# Side-chain changes in a 63-residue minibinder against an S-protein homolog from Caryophyllales

The most distinctive residue of this site is an aspartate, the middle one of three in a row in a loop of the target, an S-protein homolog from Caryophyllales. S-protein homologs are plant proteins related to the stigma self-incompatibility protein of poppy. All structures and outcomes below were computed, not measured: they are what a structure prediction model leads one to expect, and real binding may differ.

Target sequence (it may be one domain of the protein): MKLIGIIKILLTLLLLFREANGWAIGPTHYEFNIENAMSDGVLNVHCMTNDDDLGLVRLPVHNNYTHGFDTQMFKATRYFCDLKAPGRVYKIFDTFRDMIEFVDHECGGRHCFWKAMDDGIYLFHIQKDKYFKKYDWSTYEPNNGDPLE

Starting design of the binder: MKPTNKEIWQDFKKHFESLGLKEPAPLEAFREHAKKYPGVSEEDIESYANAFNRLLLEELAKQ

This is the structural model for those sequences.
Amino acid sequence: MKLIGIIKILLTLLLLFREANGWAIGPTHYEFNIENAMSDGVLNVHCMTNDDDLGLVRLPVHNNYTHGFDTQMFKATRYFCDLKAPGRVYKIFDTFRDMIEFVDHECGGRHCFWKAMDDGIYLFHIQKDKYFKKYDWSTYEPNNGDPLE
Amino acid sequence: MKPTNKEIWQDFKKHFESLGLKEPAPLEAFREHAKKYPGVSEEDIESYANAFNRLLLEELAKQ
Repeated sequence: MKLIGIIKILLTLLLLFREANGWAIGPTHYEFNIENAMSDGVLNVHCMTNDDDLGLVRLPVHNNYTHGFDTQMFKATRYFCDLKAPGRVYKIFDTFRDMIEFVDHECGGRHCFWKAMDDGIYLFHIQKDKYFKKYDWSTYEPNNGDPLE
Repeated sequence: MKPTNKEIWQDFKKHFESLGLKEPAPLEAFREHAKKYPGVSEEDIESYANAFNRLLLEELAKQ
């Protein structure tokens, strides 16, 4: 068996191992994107992690908020964002988690493409080539004081 | 010296974690704490409240 054949076998096994474990060996680069795809209104986007505040961004219609990051070997990566627009509120949802149930099953790849539409919040699945509605906008006023419902 | 957004968010988390809460804190509690930071907007305070209370409820559900 030639050296090249051995190398191909080892590379194939490495790729299968990576897929089976849902992890890249070493840090992996990901992005999430939030598009304001509503008919009108500025979308306020406020994204945070357990440790960081990325700051409030005012996003005009047809504009995008993009955040790229590398996952860390020994720390789970999670982004969560608050979305607000006139008459539309959604309190804190995960825009990214570094786990198979999110990256593979929800985003279908290393880019999580979210969009806010008039009727709710959508996530694109790369492999299925389709947007799926994930959330409806909140039905109660932001000043009601109820943190969850 | 002006604290960064990161430092402010971390201080909000630390303060409310120290309270040992068993239910979401009202928004007014976050407004009261925010008085330490005159430059923090009401929109930031609301997001910190939403984020902390979500994380609190997730932690309580594990117990």

That aspartate is the target's D52, flanked by D51 and D53. Beside this acidic loop, the target's strands offered a mixed surface: the greasy side chains of M48, F80, I92 and F93, the acids D82 and D94, and the bases K84, R78 and R97.

The starting binder met the site with two helices. From helix 1, K6 formed a salt bridge with D52, and W9 lay against M48, D52 and D53 while its side chain hydrogen-bonded to the backbone of T49. Q10 and K13 reached the backbone of D51 and N50, and N5 touched D53. From helix 3, Y48 hydrogen-bonded to D53, S47 to H46 and D82, and N50 to D82. A51 and L55 sat against F80, with A51 also meeting M48 and I92. E46 paired with K84 and E58 with R78. R54 touched I92 and hydrogen-bonded to its backbone, but lay close to the like-charged R78.

Each mutant below carried one change and was compared with the running best, which at first was the starting design.

## V40L

In this mutant, V40, in a loop of the binder, became leucine. The change is predicted to leave binding about the same, and the running best stayed as it was.

Neither valine nor leucine kept a lasting contact with the target. Elsewhere, W9 gained a hydrogen bond to the backbone of N50, with no visible benefit. A small greasy-for-greasy swap away from the interface probably had little to act on.

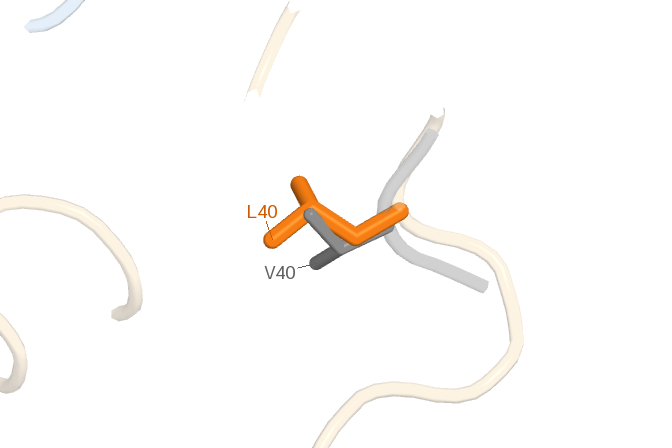
Close-up of V40L, with the old side chain in gray and the new one in orange; the target's residues, blue where drawn, are all too far away to appear. Each close-up shows one of several predicted models, with close polar atoms joined by dashes; the text follows the consensus of the predictions, so the two can differ.

## N50A

Here N50, on helix 3 of the binder, became alanine. The change is predicted to destabilize the complex, and it was not carried forward.

The asparagine had hydrogen-bonded to the target's D82 and rested against K91 and I92. Alanine only grazed I92 and G145. The loss probably reflects the missing polar group, since alanine cannot hydrogen-bond to D82 through its side chain.

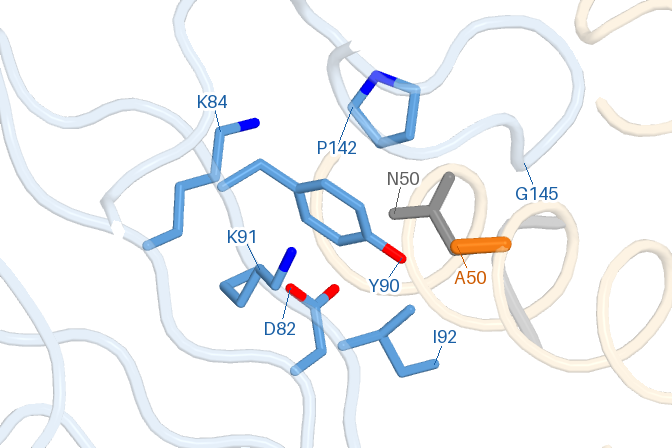
Close-up of N50A, with the target's D82, K91, I92 and G145 among the residues drawn.

## G20K

This mutant replaced G20, in a binder loop, with lysine. It is predicted to boost binding, and G20K became part of the running best.

The contacts do not explain the gain: neither glycine nor lysine held a lasting contact with the target. Glycine is unusually flexible, so its replacement may have steadied the binder itself, but nothing in the modelled interface confirms this.

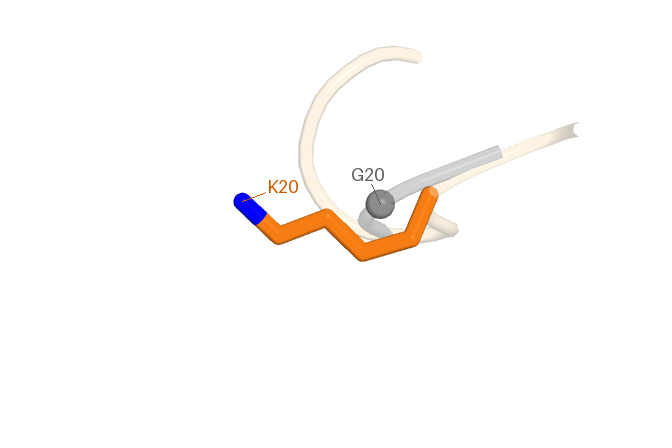
Close-up of G20K, where no target residue is close enough to be drawn.

## W9L

In this mutant, W9, on helix 1, became leucine. Predicted affinity decreases greatly, and the running best kept its tryptophan.

In the running best, W9 touched M48, D52, D53 and F80 of the target, and its side chain hydrogen-bonded to the backbone of T49. With leucine, the model could not place the binder with confidence, so no new contacts can be read. Leucine is smaller and has no side-chain group for hydrogen bonding, which may account for much of the loss.

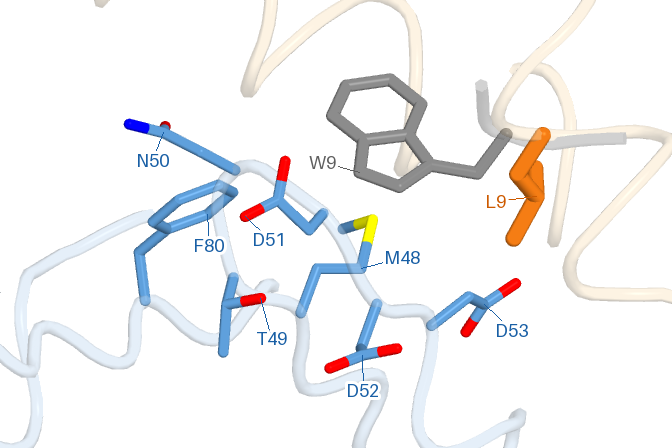
Close-up of W9L, laid onto the earlier design's pose, with the target's M48, T49, D52, D53 and F80 among the residues drawn.

## D44T

The change here was at D44, on helix 3 of the binder, which became threonine. The modelled interaction gets stronger, and D44T joined G20K in the running best.

Both side chains rested against the target's H46, so the listed contacts do not separate them. One possible reason is charge: threonine removes a negative charge from a binder facing a site rich in aspartates.

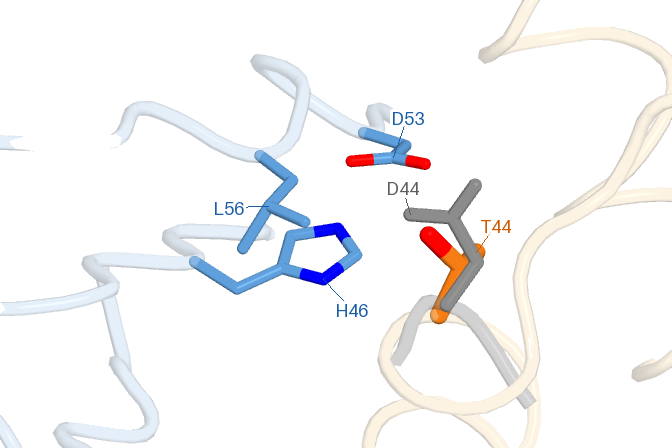
Close-up of D44T, with the target's H46, D53 and L56 drawn.

## R31K

R31, on helix 2 of the binder, became lysine in this mutant. Predicted affinity is essentially unchanged, and the change was not kept.

Neither side chain made a lasting contact with the target. The swap also preserved the positive charge, so a neutral result is unsurprising.

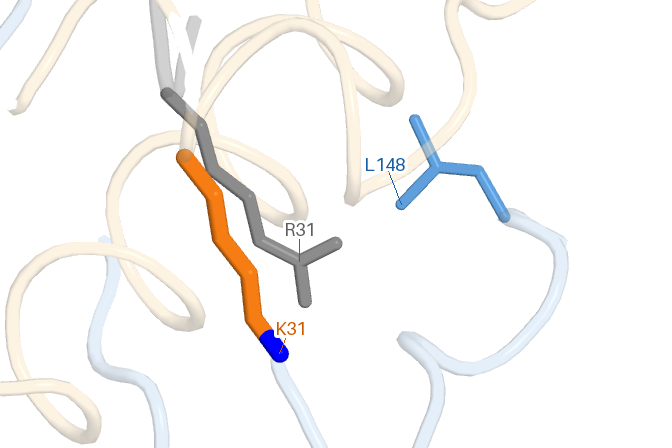
Close-up of R31K, with the target's L148 drawn.

## R54L

In this mutant, R54, on helix 3, became leucine. The complex is predicted to be neither stabilized nor destabilized to any clear degree, and R54 stayed in the running best.

The arginine had made a salt bridge with the target's D94, hydrogen-bonded to the backbone of I92 and rested against I92, all while lying near the like-charged R78. Leucine kept only the contact with I92. Losing the polar links may have been offset by relief from the repulsion of R78.

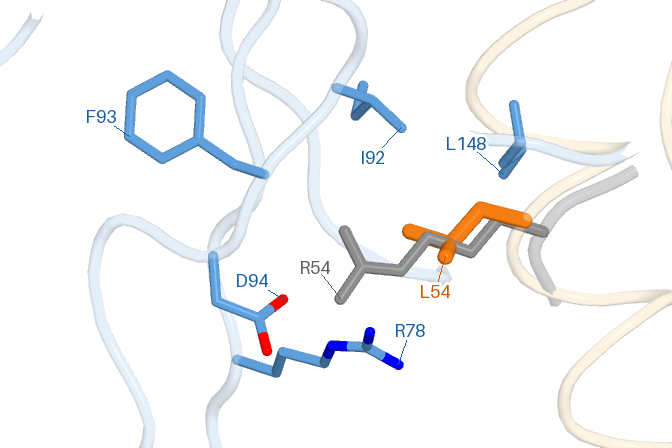
Close-up of R54L, with the target's R78, I92, F93 and D94 among the residues drawn.

## Q10M

This mutant carried methionine in place of Q10, on helix 1. Binding is predicted to stay about level, and the glutamine was retained.

Q10 had hydrogen-bonded to the backbone of the target's D51; methionine lay against D51 instead. Around it, W9 gained contact with F80, while K6 lost its salt bridge with D52. These gains and losses may roughly have cancelled.

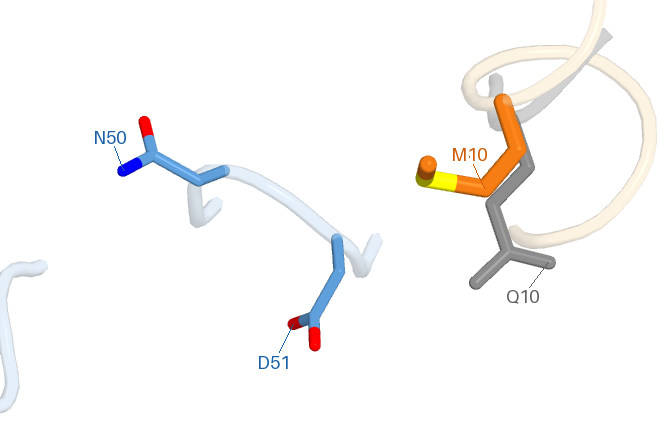
Close-up of Q10M, with the target's N50 and D51 drawn.

## W9I

W9, on helix 1, was changed again, this time to isoleucine. The change is predicted to diminish binding severely, and it was dropped.

Isoleucine touched M48, D51, D52 and D53, so it was not short of neighbors. What it lacked was tryptophan's hydrogen bond to the backbone of T49. Nearby, K13 lost its hydrogen bond to the backbone of N50 and A51 lost M48, although Q10 gained contact with D51. As with leucine, an aliphatic side chain probably could not replace a large ring that also hydrogen-bonds.

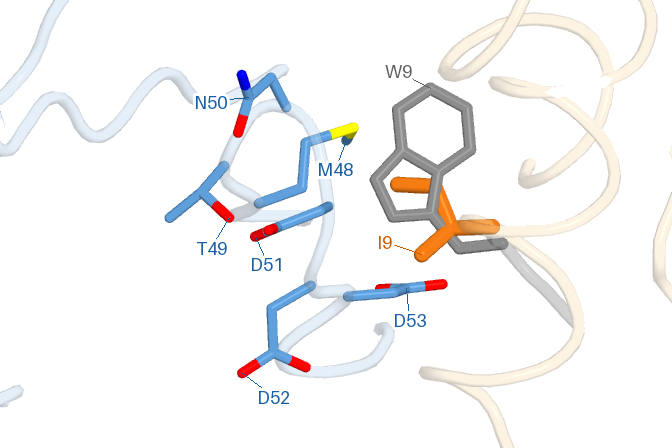
Close-up of W9I, with the target's M48, T49, N50, D51, D52 and D53 drawn.

## W9F

In this mutant, W9 became phenylalanine. The modelled interaction gets weaker, though less drastically than with leucine or isoleucine, and the running best was unchanged.

Phenylalanine rested against M48, N50, D51, D52 and D53 but gave up the hydrogen bond to the backbone of T49. K13 gained a salt bridge with D51, while N5 lost D53 and R54 lost its salt bridge with D94. Keeping an aromatic ring may have softened the penalty without replacing the polar part of tryptophan.

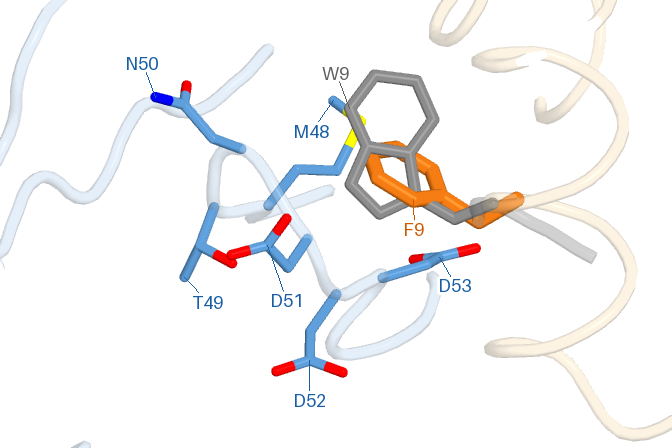
Close-up of W9F, with the target's M48, T49, N50, D51, D52 and D53 drawn.

## L55F

L55, on helix 3 of the binder, became phenylalanine here. The complex is predicted to be strongly destabilized, and the leucine was kept.

L55 had rested against the target's F80. Phenylalanine still did so and added contact with R78, yet the prediction fell sharply. The larger ring may have been too bulky for the space that leucine filled.

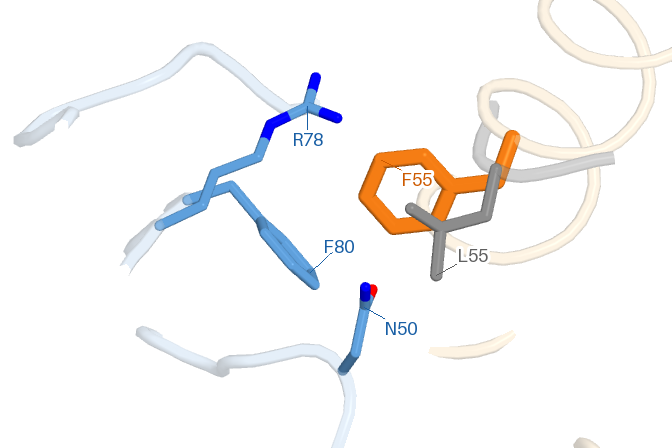
Close-up of L55F, with the target's N50, R78 and F80 drawn.

## E43R

In this mutant, E43, at the start of helix 3, became arginine. Predicted affinity decreases by a large margin, and the change was discarded.

The glutamate had only grazed the target's N44, L56 and R58. Arginine did far more: it touched L56 and K84 and formed a salt bridge with D82. W9 also gained F80, and Q10 gained D51 and a hydrogen bond to the backbone of N50. Against all this, arginine lay close to the like-charged K84, and that repulsion may be part of the cost. The other contacts would have suggested a gain, so much remains unexplained.

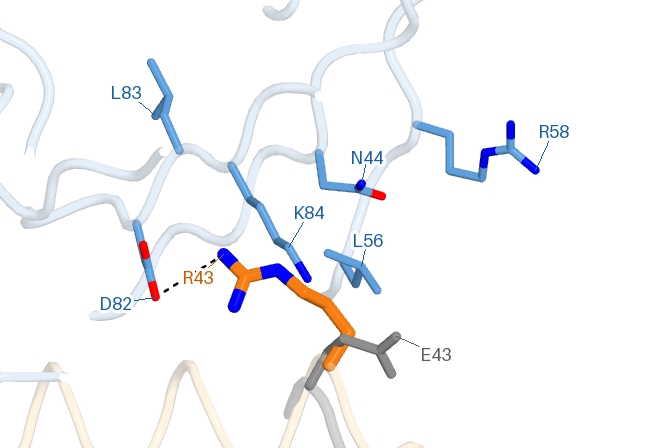
Close-up of E43R, with the target's L56, D82 and K84 among the residues drawn.

## E58W

E58, on helix 3, became tryptophan in this mutant. The change is predicted to diminish binding heavily, and E58 remained.

The glutamate had formed a salt bridge with the target's R78. Tryptophan lay against the same arginine but carried no charge to pair with it, which probably explains at least part of the loss.

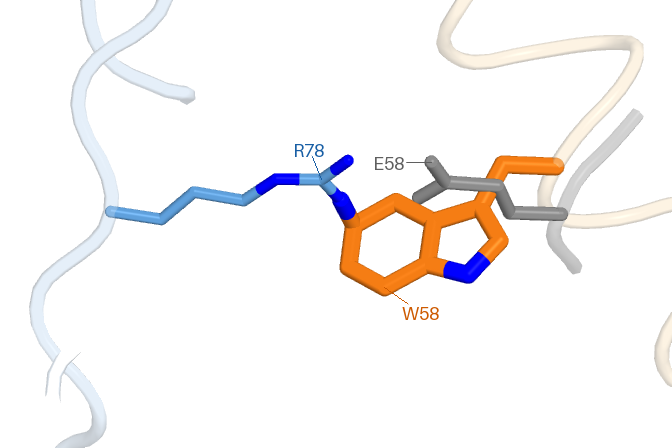
Close-up of E58W, with the target's R78 drawn.

## K6F

Here K6, on helix 1, became phenylalanine. The modelled interaction gets much weaker, and the lysine was kept.

K6 had made a salt bridge with the target's D52. Phenylalanine rested against D51 and D52 without any charge to offer them, and a new hydrogen bond from Q10 to the backbone of N50 did not make up the difference. A greasy ring is probably a poor partner for a cluster of acids.

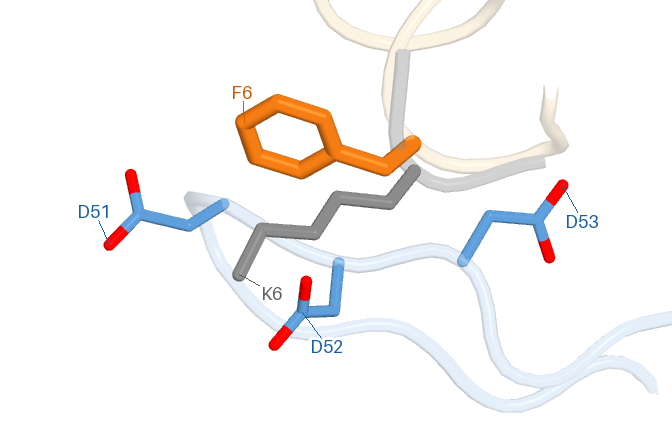
Close-up of K6F, with the target's D51, D52 and D53 drawn.

## L55W

L55, on helix 3, was changed to tryptophan in this mutant. The complex is predicted to be destabilized, and the running best did not change.

Tryptophan lost leucine's contact with the target's F80 and found no lasting replacement, although the neighboring R54 gained F80. As with phenylalanine, excess size is the likeliest reason. The penalty was nonetheless smaller here than for phenylalanine, so it did not simply grow with bulk.

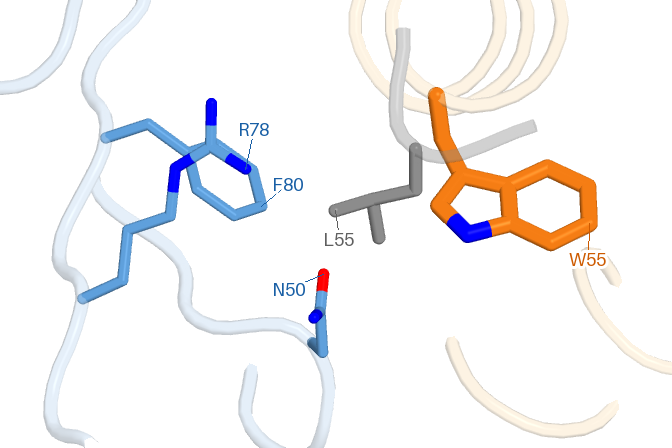
Close-up of L55W, with the target's N50, R78 and F80 drawn.

## K2E

In this mutant, K2, near the start of the binder chain, became glutamate. Predicted affinity barely moves, and the change was not adopted.

Neither residue held a lasting contact with the target. Even reversing the charge had no clear effect, probably because this end of the chain lay away from the interface.

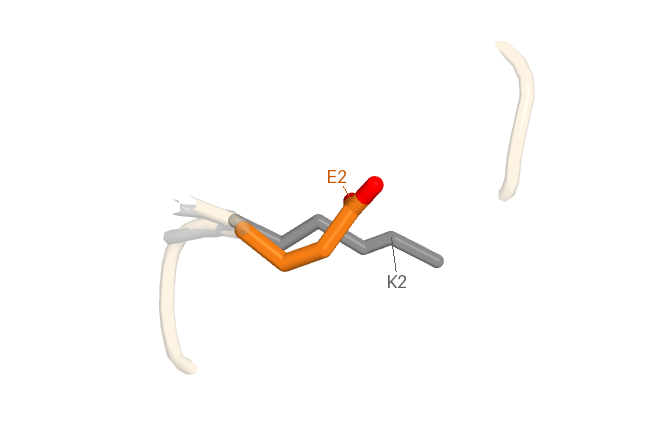
Close-up of K2E, where no target residue is close enough to be drawn.

## K6H

K6, on helix 1, became histidine in this mutant. The change is predicted to diminish binding, though less than phenylalanine did, and K6 was retained.

Histidine hydrogen-bonded to the target's D52 and to the backbone of D51, and it rested against D51. Q10 also gained a hydrogen bond to the backbone of N50. What disappeared was the salt bridge between lysine and D52. Histidine is mostly uncharged at neutral pH, so it probably answered the acidic loop less well than lysine.

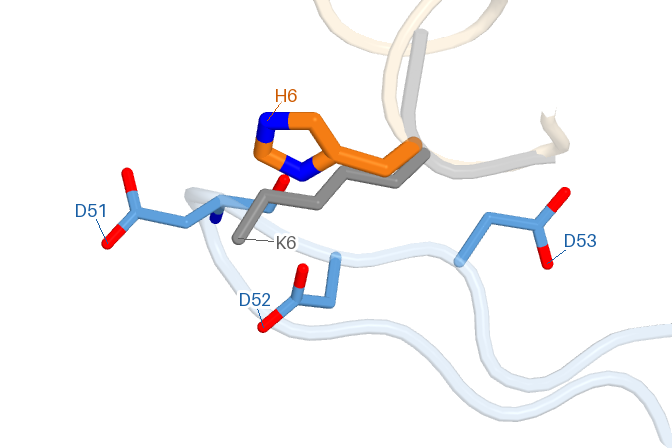
Close-up of K6H, with the target's D51, D52 and D53 drawn.

## R54F

In this mutant, R54, on helix 3, became phenylalanine. It is predicted to stabilize the complex, and R54F joined G20K and D44T in the running best.

The arginine's salt bridge with D94 and its hydrogen bond to the backbone of I92 were lost, along with its closeness to R78. In exchange, phenylalanine rested against F80, I92, F93 and D94. W9 gained F80 and E58 gained a salt bridge with R97, while N50 lost I92. Leucine had also removed the like charge without a gain, so the broader greasy contact of the aromatic ring is the likelier reason.

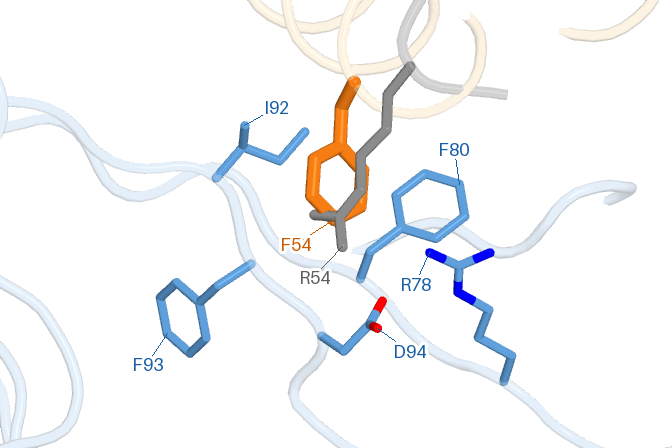
Close-up of R54F, with the target's R78, F80, I92, F93 and D94 drawn.

## A51Q

A51, on helix 3, became glutamine here. Predicted affinity decreases greatly, and the alanine stayed.

The alanine had rested against the target's M48 and F80. Glutamine kept both, touched D82 and hydrogen-bonded to the backbone of H46. Y48 gained H46, N50 gained I92, and W9 gained a hydrogen bond to the backbone of N50. However, W9 lost D53 and F80, and T44 lost H46. The longer, polar side chain was probably too large for this tight position and disturbed its neighbors.

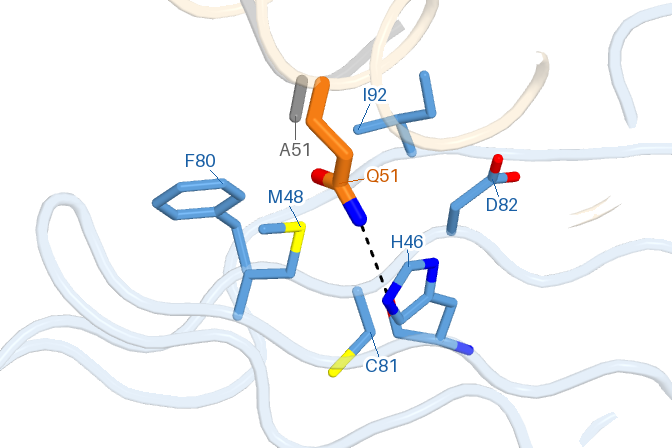
Close-up of A51Q, with the target's H46, M48, F80, D82 and I92 among the residues drawn.

## The overall best design

The overall best design carried G20K, D44T and R54F, and its predicted affinity was far above that of the starting design. Its modelled interface was confident.

Sequence of the best design: MKPTNKEIWQDFKKHFESLKLKEPAPLEAFREHAKKYPGVSEETIESYANAFNFLLLEELAKQ

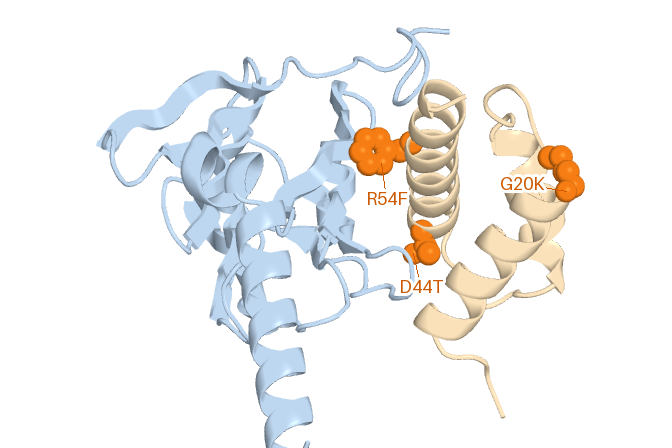
The whole complex, with the target in pale blue, the binder in pale orange and the changed side chains at positions 20, 44 and 54 as orange spheres.

## What this target wants from a binder

The predictions favor a binder that treats the site as two regions. Facing the acidic loop, position 6 favored lysine, whose charge can pair with the target's D52; histidine and phenylalanine were both predicted to be worse. Position 9 favored tryptophan, which combines a large ring with a hydrogen bond to the backbone of T49. Phenylalanine kept only the ring and lost less than leucine or isoleucine. Position 10 was more tolerant, with glutamine and methionine about equal.

On helix 3, position 54 favored an aromatic side chain against F80, I92 and F93, where leucine merely matched arginine. Close by, size was limited: position 51 favored small alanine over glutamine, and position 55 favored leucine over phenylalanine or tryptophan. Position 50 favored asparagine, which can hydrogen-bond to D82, over alanine. Position 58 favored glutamate, which can pair with R78 and R97, over tryptophan.

The predictions advise against removing charges that pair with the target, placing bulk at positions 51 and 55, and putting arginine at position 43, near K84. New contacts were no guarantee of a gain, as E43R and A51Q showed. The benefits of G20K and D44T remain poorly explained by contacts, so they are weaker guides to general rules. N5, K13, E46, S47 and Y48 also touched the target, but they were never varied, and their importance is untested even in prediction.